The target is a BolA family transcriptional regulator from Betaproteobacteria.

Target sequence: MHPDIQRYLIALEKLNASHVEFIDNSSDHAGHAGHHGDGPSHLTLNIVSDAFAGQNRVSRHRLVYDILKDWMPNPIHALVINAKTSNEK

Starting nanobody, numbered sequentially along its chain: QVQLQESGGGLVQPGGSLRLSCAASGFSVINTIDSWVRQAPGEGREWVSTILGRGPYTYYADSVKGRFTIARDNVKNTLYLLMDSLKSDDTAVYYCARTRKSDLDRPYWGQGTQVTVSS

Folding the sequences together gives this model.
């Protein structure tokens, strides 16, 4: 696992999620994911947490962005967020 | 002070199973990021699996997904790698790497344990 992903996972622990997964979308380019030399820059986050209960999509995205903001836009250039509660699977 | 000791390696036939252990002394495993990394002869190190602190956050390289299971026993202060359906390509020295969340730049490494998959 790339050290940057480890830092992001630790930062997200405050959400007490039941599932946290990063997908490196740079792998969509013929298996060249981590080969870009700059580490994972185009990420999808799949996160399931009841911390999102009662919040709309915009508010859920803001929660995640506020946690990860020190890494945006560098090294995280693009982040797609799929944020759900345990009831929304 | 901090010592990591791998064990459980050995010679096994293809399709066999092994359980690797990594015992820690002088080091709390509750607030760590724990990984298994392997190195075949003449190759670079390959990341195998990672577990975050309390689970259930476990992560696997595509080459081992569905065959290997990372686990941690916080009471015994021990990290495990359960390896099933072993292939010749799994032949390597397996290292545990344990990193405190307070100091991500300073992983602690074990000495390695040899796994050989040969018919």
């Amino acid at each position: 696992m790339h050290p940057d992903i480890q830092r992001y996972l630790i930062a997200l622990e405050k959400l007490n999620a039941s599932h946290v997964e990063f997908i490196d979308n740079s792998s969509d380019h013929a298996g060249h994911a981590g080969h870009h030399g700059d580490g994972p820059s185009h990420l999808t986050l799949n996160i399931v947490s009841d911390a999102f209960a009662g919040q709309n999509r915009v508010s859920r995205h803001r929660l995640v962005y506020d946690i990860l903001k020190d890494w945006m836009p560098n090294p995280i250039h693009a982040l797609v967020i799929n944020a759900k509660t345990s009831n929304e699977k | 002070q901090v010592q990591l000791q791998e064990s459980g390696g050995g010679l096994v036939q293809p399709g066999g199973s092994l359980r690797l252990s990594c015992a820690a002394s002088g080091f709390s495993v509750i607030n760590t990021i724990d990984s298994w990394v392997r190195q075949a002869p003449g190759e670079g190190r390959e990341w195998v699996s990672t577990i975050l602190g309390r689970g259930p956050y476990t992560y696997y390289a595509d080459s081992v997904k569905g065959r290997f299971t990372i686990a941690r026993d916080n009471v015994k202060n021990t990290l495990y790698l359960l390896m099933d359906s072993l292939k010749s390509d799994d032949t390597a020295v397996y290292y545990c790497a344990r990193t405190r969340k307070s100091d991500l730049d300073r992983p602690y490494w074990g000495q390695g344990t040899q796994v050989t998959v040969s018919s």

All structures and binding effects here are predicted rather than measured, and they could be mistaken.

## Variant 1: L104Y

Can L104Y be regarded as beneficial for engaging the target?

No, it is predicted to be detrimental. Leu104, in the binder's CDR3, rests against Arg7 and Ile10 on the target's helix. With tyrosine there, the binder cannot be placed reliably, so its new contacts are unknown. A branched aliphatic side chain may fit this surface better than a larger, rigid ring. Leu104 stays.

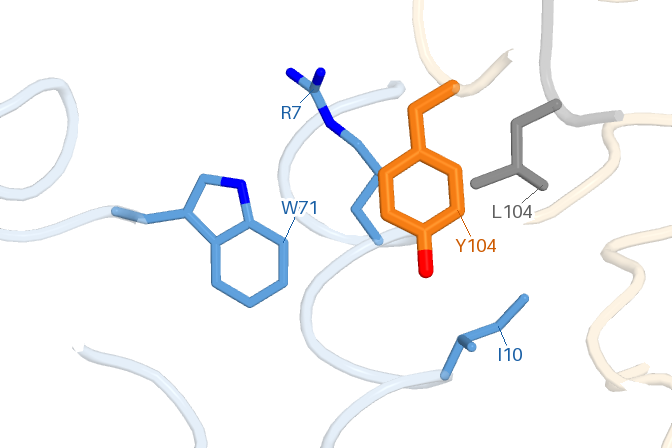
L104Y beside target Arg7, Ile10 and Trp71, with the old side chain gray, the new one orange and target residues blue. In every panel, a dashed line is a polar contact in that particular model; the discussion ignores those that don't recur across predictions.

## Variant 2: I33N

How would you characterise the impact of I33N on the bound state?

The bound state is predicted to be destabilised. The binder's Ile33, in CDR1, touches target Gln6 and Ile10, whereas the variant has no well-defined binding position. Asparagine's polar amide is probably a poor partner for the hydrocarbon side chain of Ile10. The replacement is dropped.

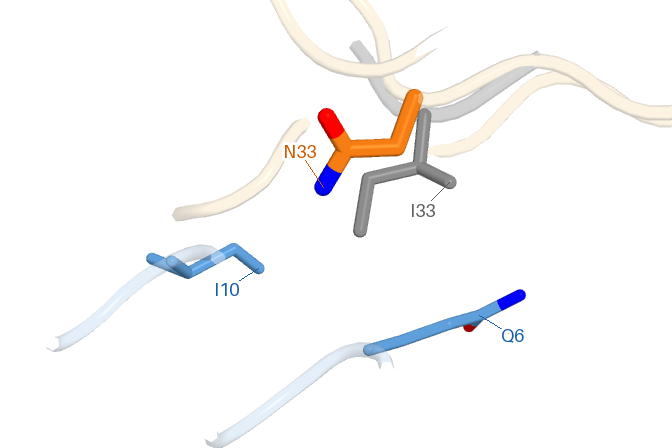
I33N overlaid on the earlier design's pose, with target Gln6 and Ile10.

## Variant 3: L52P

Does the nanobody bind the target better with L52P?

No, predicted binding is worse. Leu52, in the binder's CDR2, makes a hydrophobic contact with target Leu9. The variant gives no dependable complex to inspect, but proline has less reach and restricts the backbone, and either could disturb that contact. Leu52 is kept.

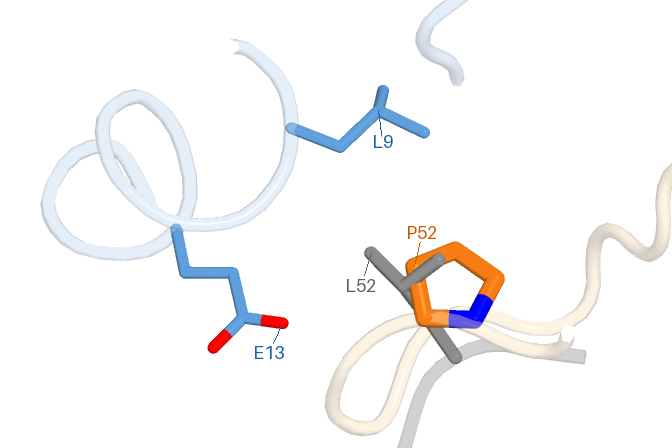
L52P with target Leu9 and Glu13.

## Variant 4: L52V

What is the expected binding outcome of L52V relative to the best design so far?

Binding is likely impaired, and the variant's placement is uncertain. Valine keeps binder position 52 hydrophobic but is a carbon shorter and branches closer to the backbone. Together with the proline result, this suggests that meeting target Leu9 takes leucine's length and shape. The starting design remains the best so far.

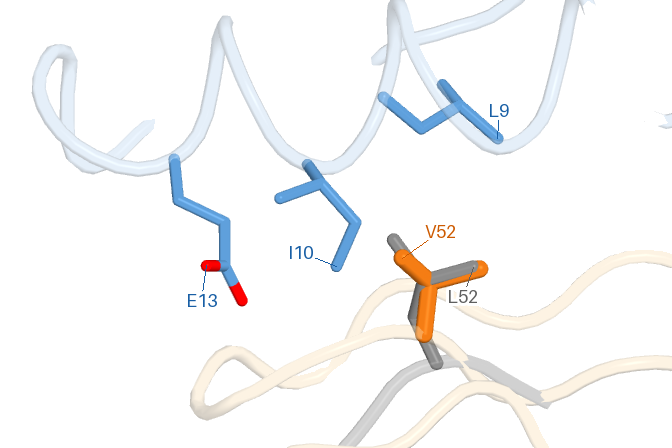
L52V with target Leu9, Ile10 and Glu13.

## Variant 5: I33H

Suppose someone swaps in I33H. Would that be an upgrade for binding?

No, it is a predicted downgrade. The binder's Ile33 lies against target Gln6 and Ile10, and no clear arrangement emerges with histidine. Both polar replacements fare poorly despite their different sizes, which suggests that this spot prefers a nonpolar side chain. Histidine is not kept.

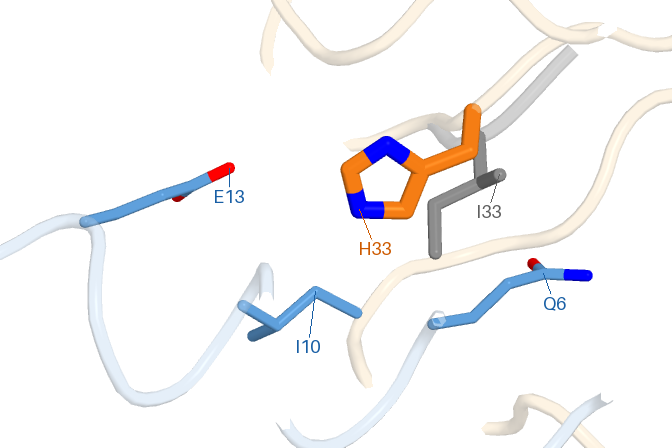
I33H with target Gln6, Ile10 and Glu13.

## Variant 6: G55R

Is complex formation favoured or disfavoured by G55R?

It is predicted to be favoured. The binder's Gly55, in CDR2, has no lasting contact with the target. Arg55 hydrogen bonds to the backbone of target loop residues Asn16 and Ala17 and lies against Ala17 and Ser18. Its length and hydrogen bond donors probably let it use a surface that glycine cannot reach. This variant becomes the best design so far.

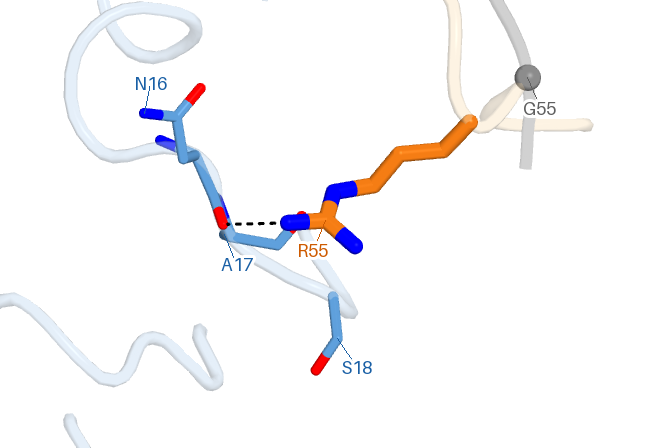
G55R with target Asn16, Ala17 and Ser18.

## Variant 7: T50F

Can T50F be considered beneficial for engaging the target?

No, it is predicted to be strongly detrimental. Thr50, in the binder's CDR2, only grazes target Met1, and with phenylalanine no trustworthy complex emerges. So light a contact hardly explains so large a loss. The bulky ring may crowd Met1 or neighbouring binder residues. Thr50 stays.

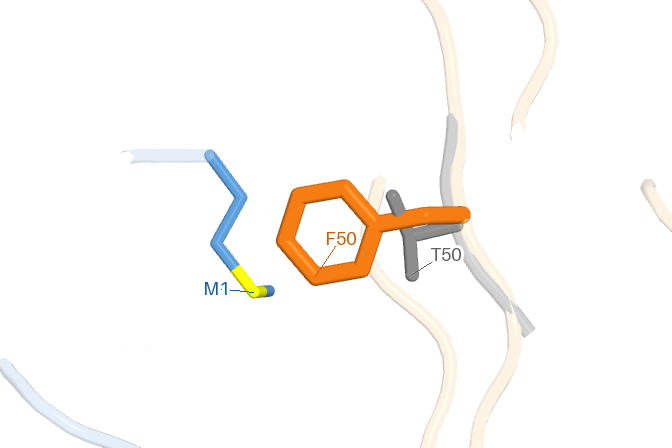
T50F overlaid on the earlier design's pose, with target Met1.

## Variant 8: Y57I/D105E

What does Y57I/D105E do to the bound state?

The modelled bound state is destabilised. The binder's Tyr57, in CDR2, hydrogen bonds to the backbone of target Ala17 and touches Ala17, His19 and Val20. Its Asp105, in CDR3, forms a salt bridge with target Arg7.

The variant's contacts are unresolved. Isoleucine lacks tyrosine's ring and hydroxyl, while glutamate keeps aspartate's charge but holds it farther out. Either replacement could be responsible, and neither is kept.

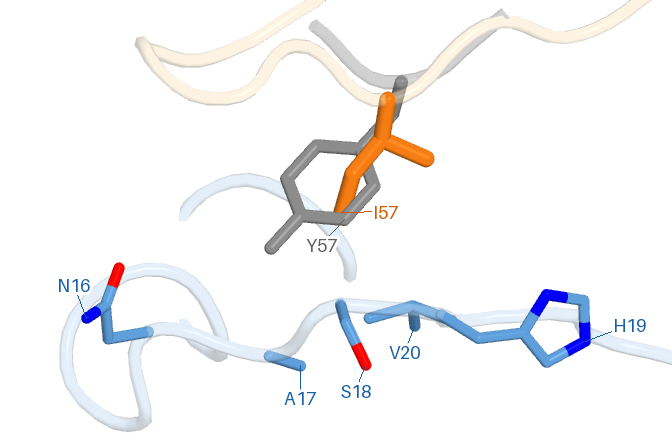
Y57I with target Asn16, Ala17, Ser18, His19 and Val20.

## Variant 9: I33V/Y59V

Does the nanobody bind better with I33V/Y59V?

No, predicted binding is far worse, and the binder has no reliable placement. Its Tyr59, in CDR2, lies against target Met1 and Leu9 and hydrogen bonds to the backbone of Val20, on a strand. Valine's side chain offers neither that reach nor that bond. I33V also trims the side chain facing target Gln6 and Ile10, so the loss cannot be assigned to one replacement. Both are dropped.

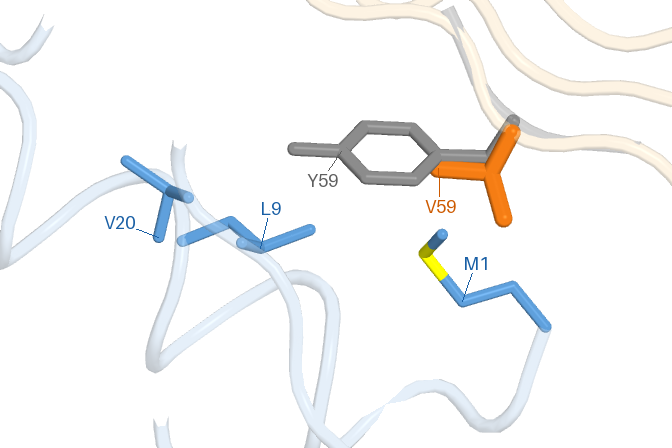
Y59V overlaid on the earlier design's pose, with target Met1, Leu9 and Val20.

## Variant 10: I33V/D105Y

How is I33V/D105Y expected to bind relative to the best design so far?

Binding is likely much improved. The binder's Val33 keeps the contact with target Gln6 but loses Ile10. Tyr105 gives up aspartate's salt bridge to target Arg7, instead lying against Pro3 and Arg7 and hydrogen bonding to Asp4. Elsewhere, binder Leu104 gains a contact with target Gln6, while binder Arg55 stops packing against target Ala17.

Broader coverage of the start of the helix may outweigh the lost salt bridge, although neither replacement is tested alone. Both are carried forward alongside G55R.

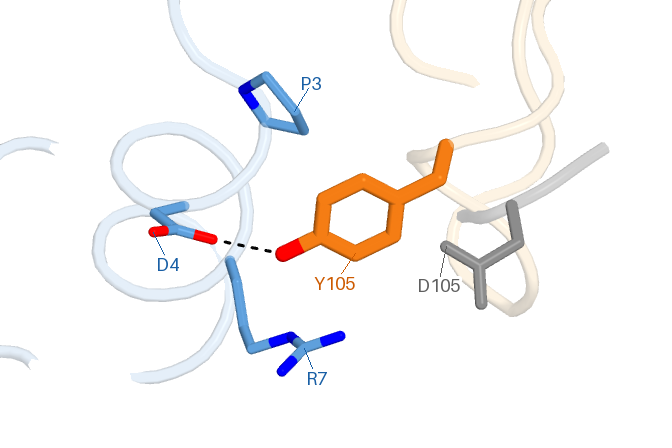
D105Y with target Pro3, Asp4 and Arg7.

## Variant 11: T32V

Would swapping in T32V be an upgrade for binding?

No, the prediction is more of a wash. Neither threonine nor valine at this CDR1 position makes a sustained contact with the target. Exchanging a hydroxyl for a methyl group presumably matters little when the size is similar and no contact is at stake. Thr32 stays.

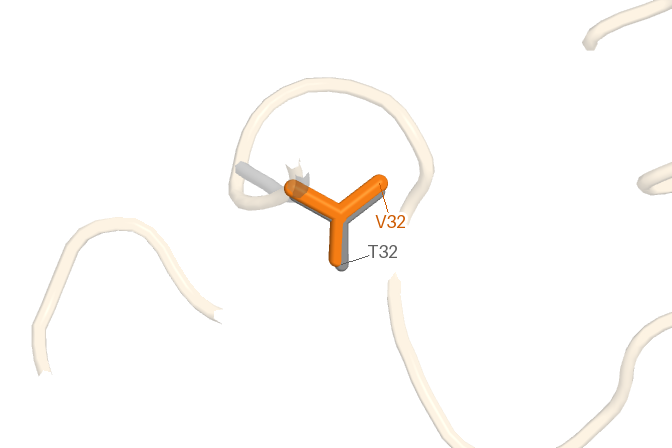
T32V, with no target residue close enough to be drawn.

## Variant 12: Y105H

Does Y105H favour or disfavour complex formation?

Formation is predicted to be disfavoured. The binder's His105 hydrogen bonds to target Arg7 but loses tyrosine's bond to Asp4 and its packing against Pro3 and Arg7. Binder Arg55 regains its packing against target Ala17. The smaller ring probably cannot span the same stretch of helix, which supports a role for tyrosine here. Tyr105 is kept.

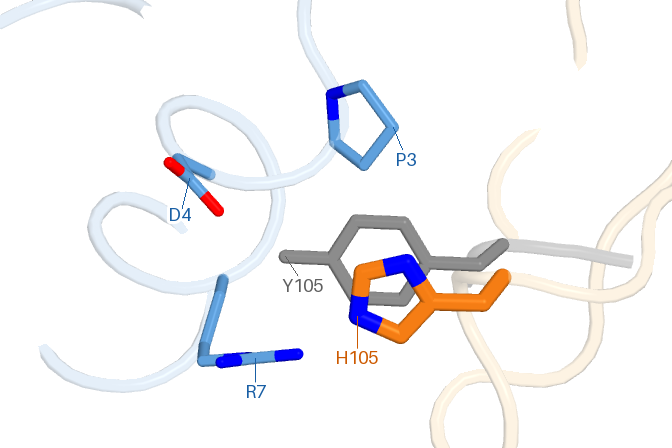
Y105H with target Pro3, Asp4 and Arg7.

## Variant 13: R54N/R55W

Is R54N/R55W beneficial for engaging the target?

No, it is predicted to be highly detrimental. In the binder's CDR2, Arg54 just brushes target Glu13, and Asn54 makes no persistent contact. Arg55 hydrogen bonds to the backbone of target Ala17 and touches Ser18, whereas Trp55 rests against Glu13 and Asn16.

Losing the backbone bond may matter, as may removing positive charge near the acidic Glu13. The effects cannot be separated, and both arginines stay.

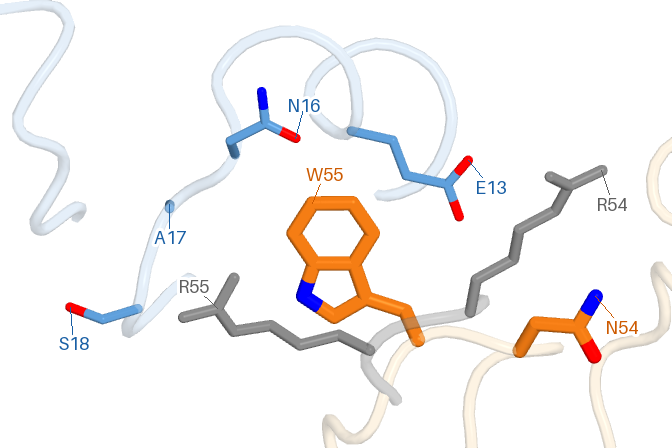
R54N/R55W with target Glu13, Asn16, Ala17 and Ser18.

## Variant 14: Y57F/Y59D

How would you describe the effect of Y57F/Y59D on the bound state?

It is predicted to be greatly destabilised, with no clear binding geometry. The binder's Phe57 retains a ring but lacks the hydroxyl that presumably bonds to the backbone of target Ala17. Asp59 puts a short, charged side chain where tyrosine meets the hydrophobic target residues Met1 and Leu9 and bonds to the Val20 backbone. Both replacements may contribute, and neither is kept.

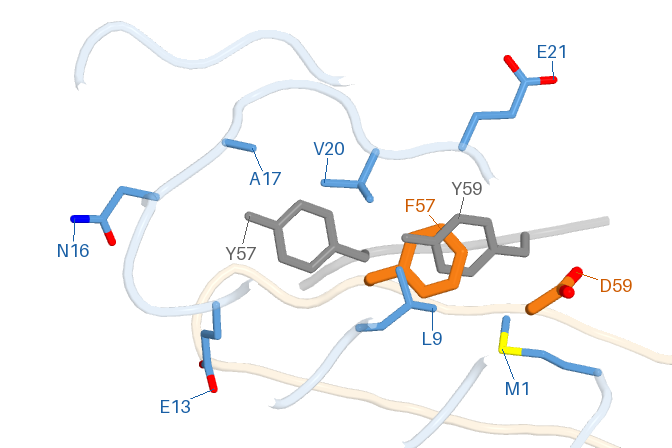
Y57F/Y59D with target Met1, Leu9, Glu13, Asn16, Ala17, Val20 and Glu21.

## Variant 15: Y59S

Does Y59S make the nanobody bind better?

No, computed binding is far worse, and the complex cannot be modelled with confidence. Serine has a hydroxyl, but is probably too short to reach the backbone of target Val20 or cover Met1 and Leu9. This single replacement points to the binder's Tyr59 as important in its own right, consistent with both paired variants that remove it. Tyr59 stays.

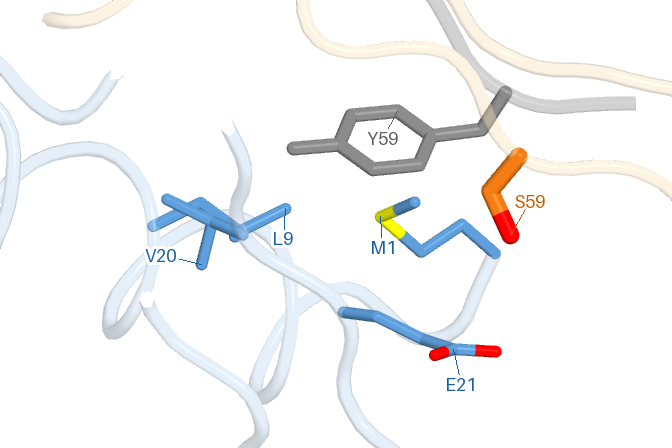
Y59S with target Met1, Leu9, Val20 and Glu21.

## Variant 16: T99S

What binding outcome would you expect from T99S relative to the best design so far?

Binding is likely improved. Thr99, in the binder's CDR3, makes only a glancing contact with target Gln6, and Ser99 has no consistent target contact, so the contacts do not explain the gain. Removing a methyl group may give the loop room to settle. The replacement is kept.

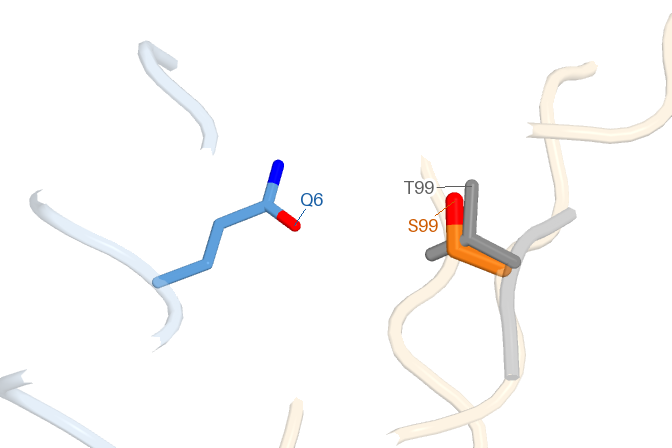
T99S with target Gln6.

## The resulting design

The best design overall carries I33V/G55R/T99S/D105Y. It is predicted to bind far better than the starting nanobody, and its interface is modelled with confidence.

Final sequence: QVQLQESGGGLVQPGGSLRLSCAASGFSVINTVDSWVRQAPGEGREWVSTILGRRPYTYYADSVKGRFTIARDNVKNTLYLLMDSLKSDDTAVYYCARSRKSDLYRPYWGQGTQVTVSS

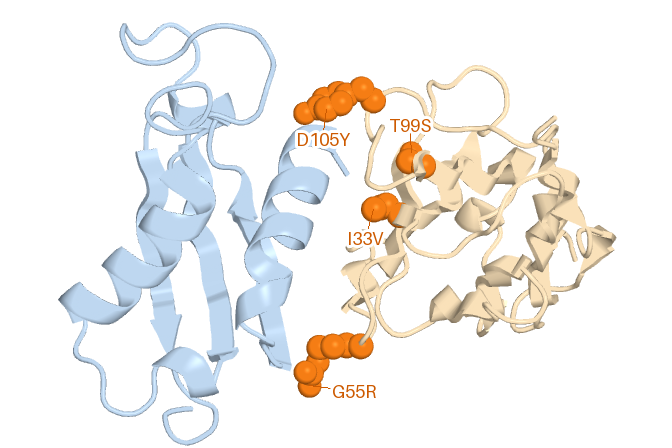
The whole final complex, with the target pale blue, the binder pale orange and the side chains that differ from the start as orange spheres.

## What does this target want from a binder?

The predictions favour a binder that covers the target's N-terminal helix and hydrogen bonds to the backbone of the adjoining loop and strand.

Along the helix, they favour aliphatic binder side chains: Leu52 against target Leu9, Leu104 against Gln6, Arg7 and Ile10, and valine or isoleucine at position 33 beside Gln6. Binder Tyr105, introduced together with Val33, reaches target Pro3 and Asp4, and serine is preferred to threonine at binder position 99. Binder Lys101 forms a salt bridge with target Glu13, and framework Trp47 touches target Met1, but neither is tested by replacement.

At the loop and strand, the predictions favour long side chains that donate hydrogen bonds. Binder Arg55 and Tyr57 bond to the backbone of target Ala17, while Tyr59 bonds to that of Val20 and also covers Met1 and Leu9. Single replacements support Arg55 and Tyr59, whereas Tyr57 is changed only in pairs.

In the binder, the predictions argue against polar residues at 33, a bulky ring at 50, shorter side chains at 52 or 59, tyrosine at 104, histidine at 105 and the combination R54N/R55W.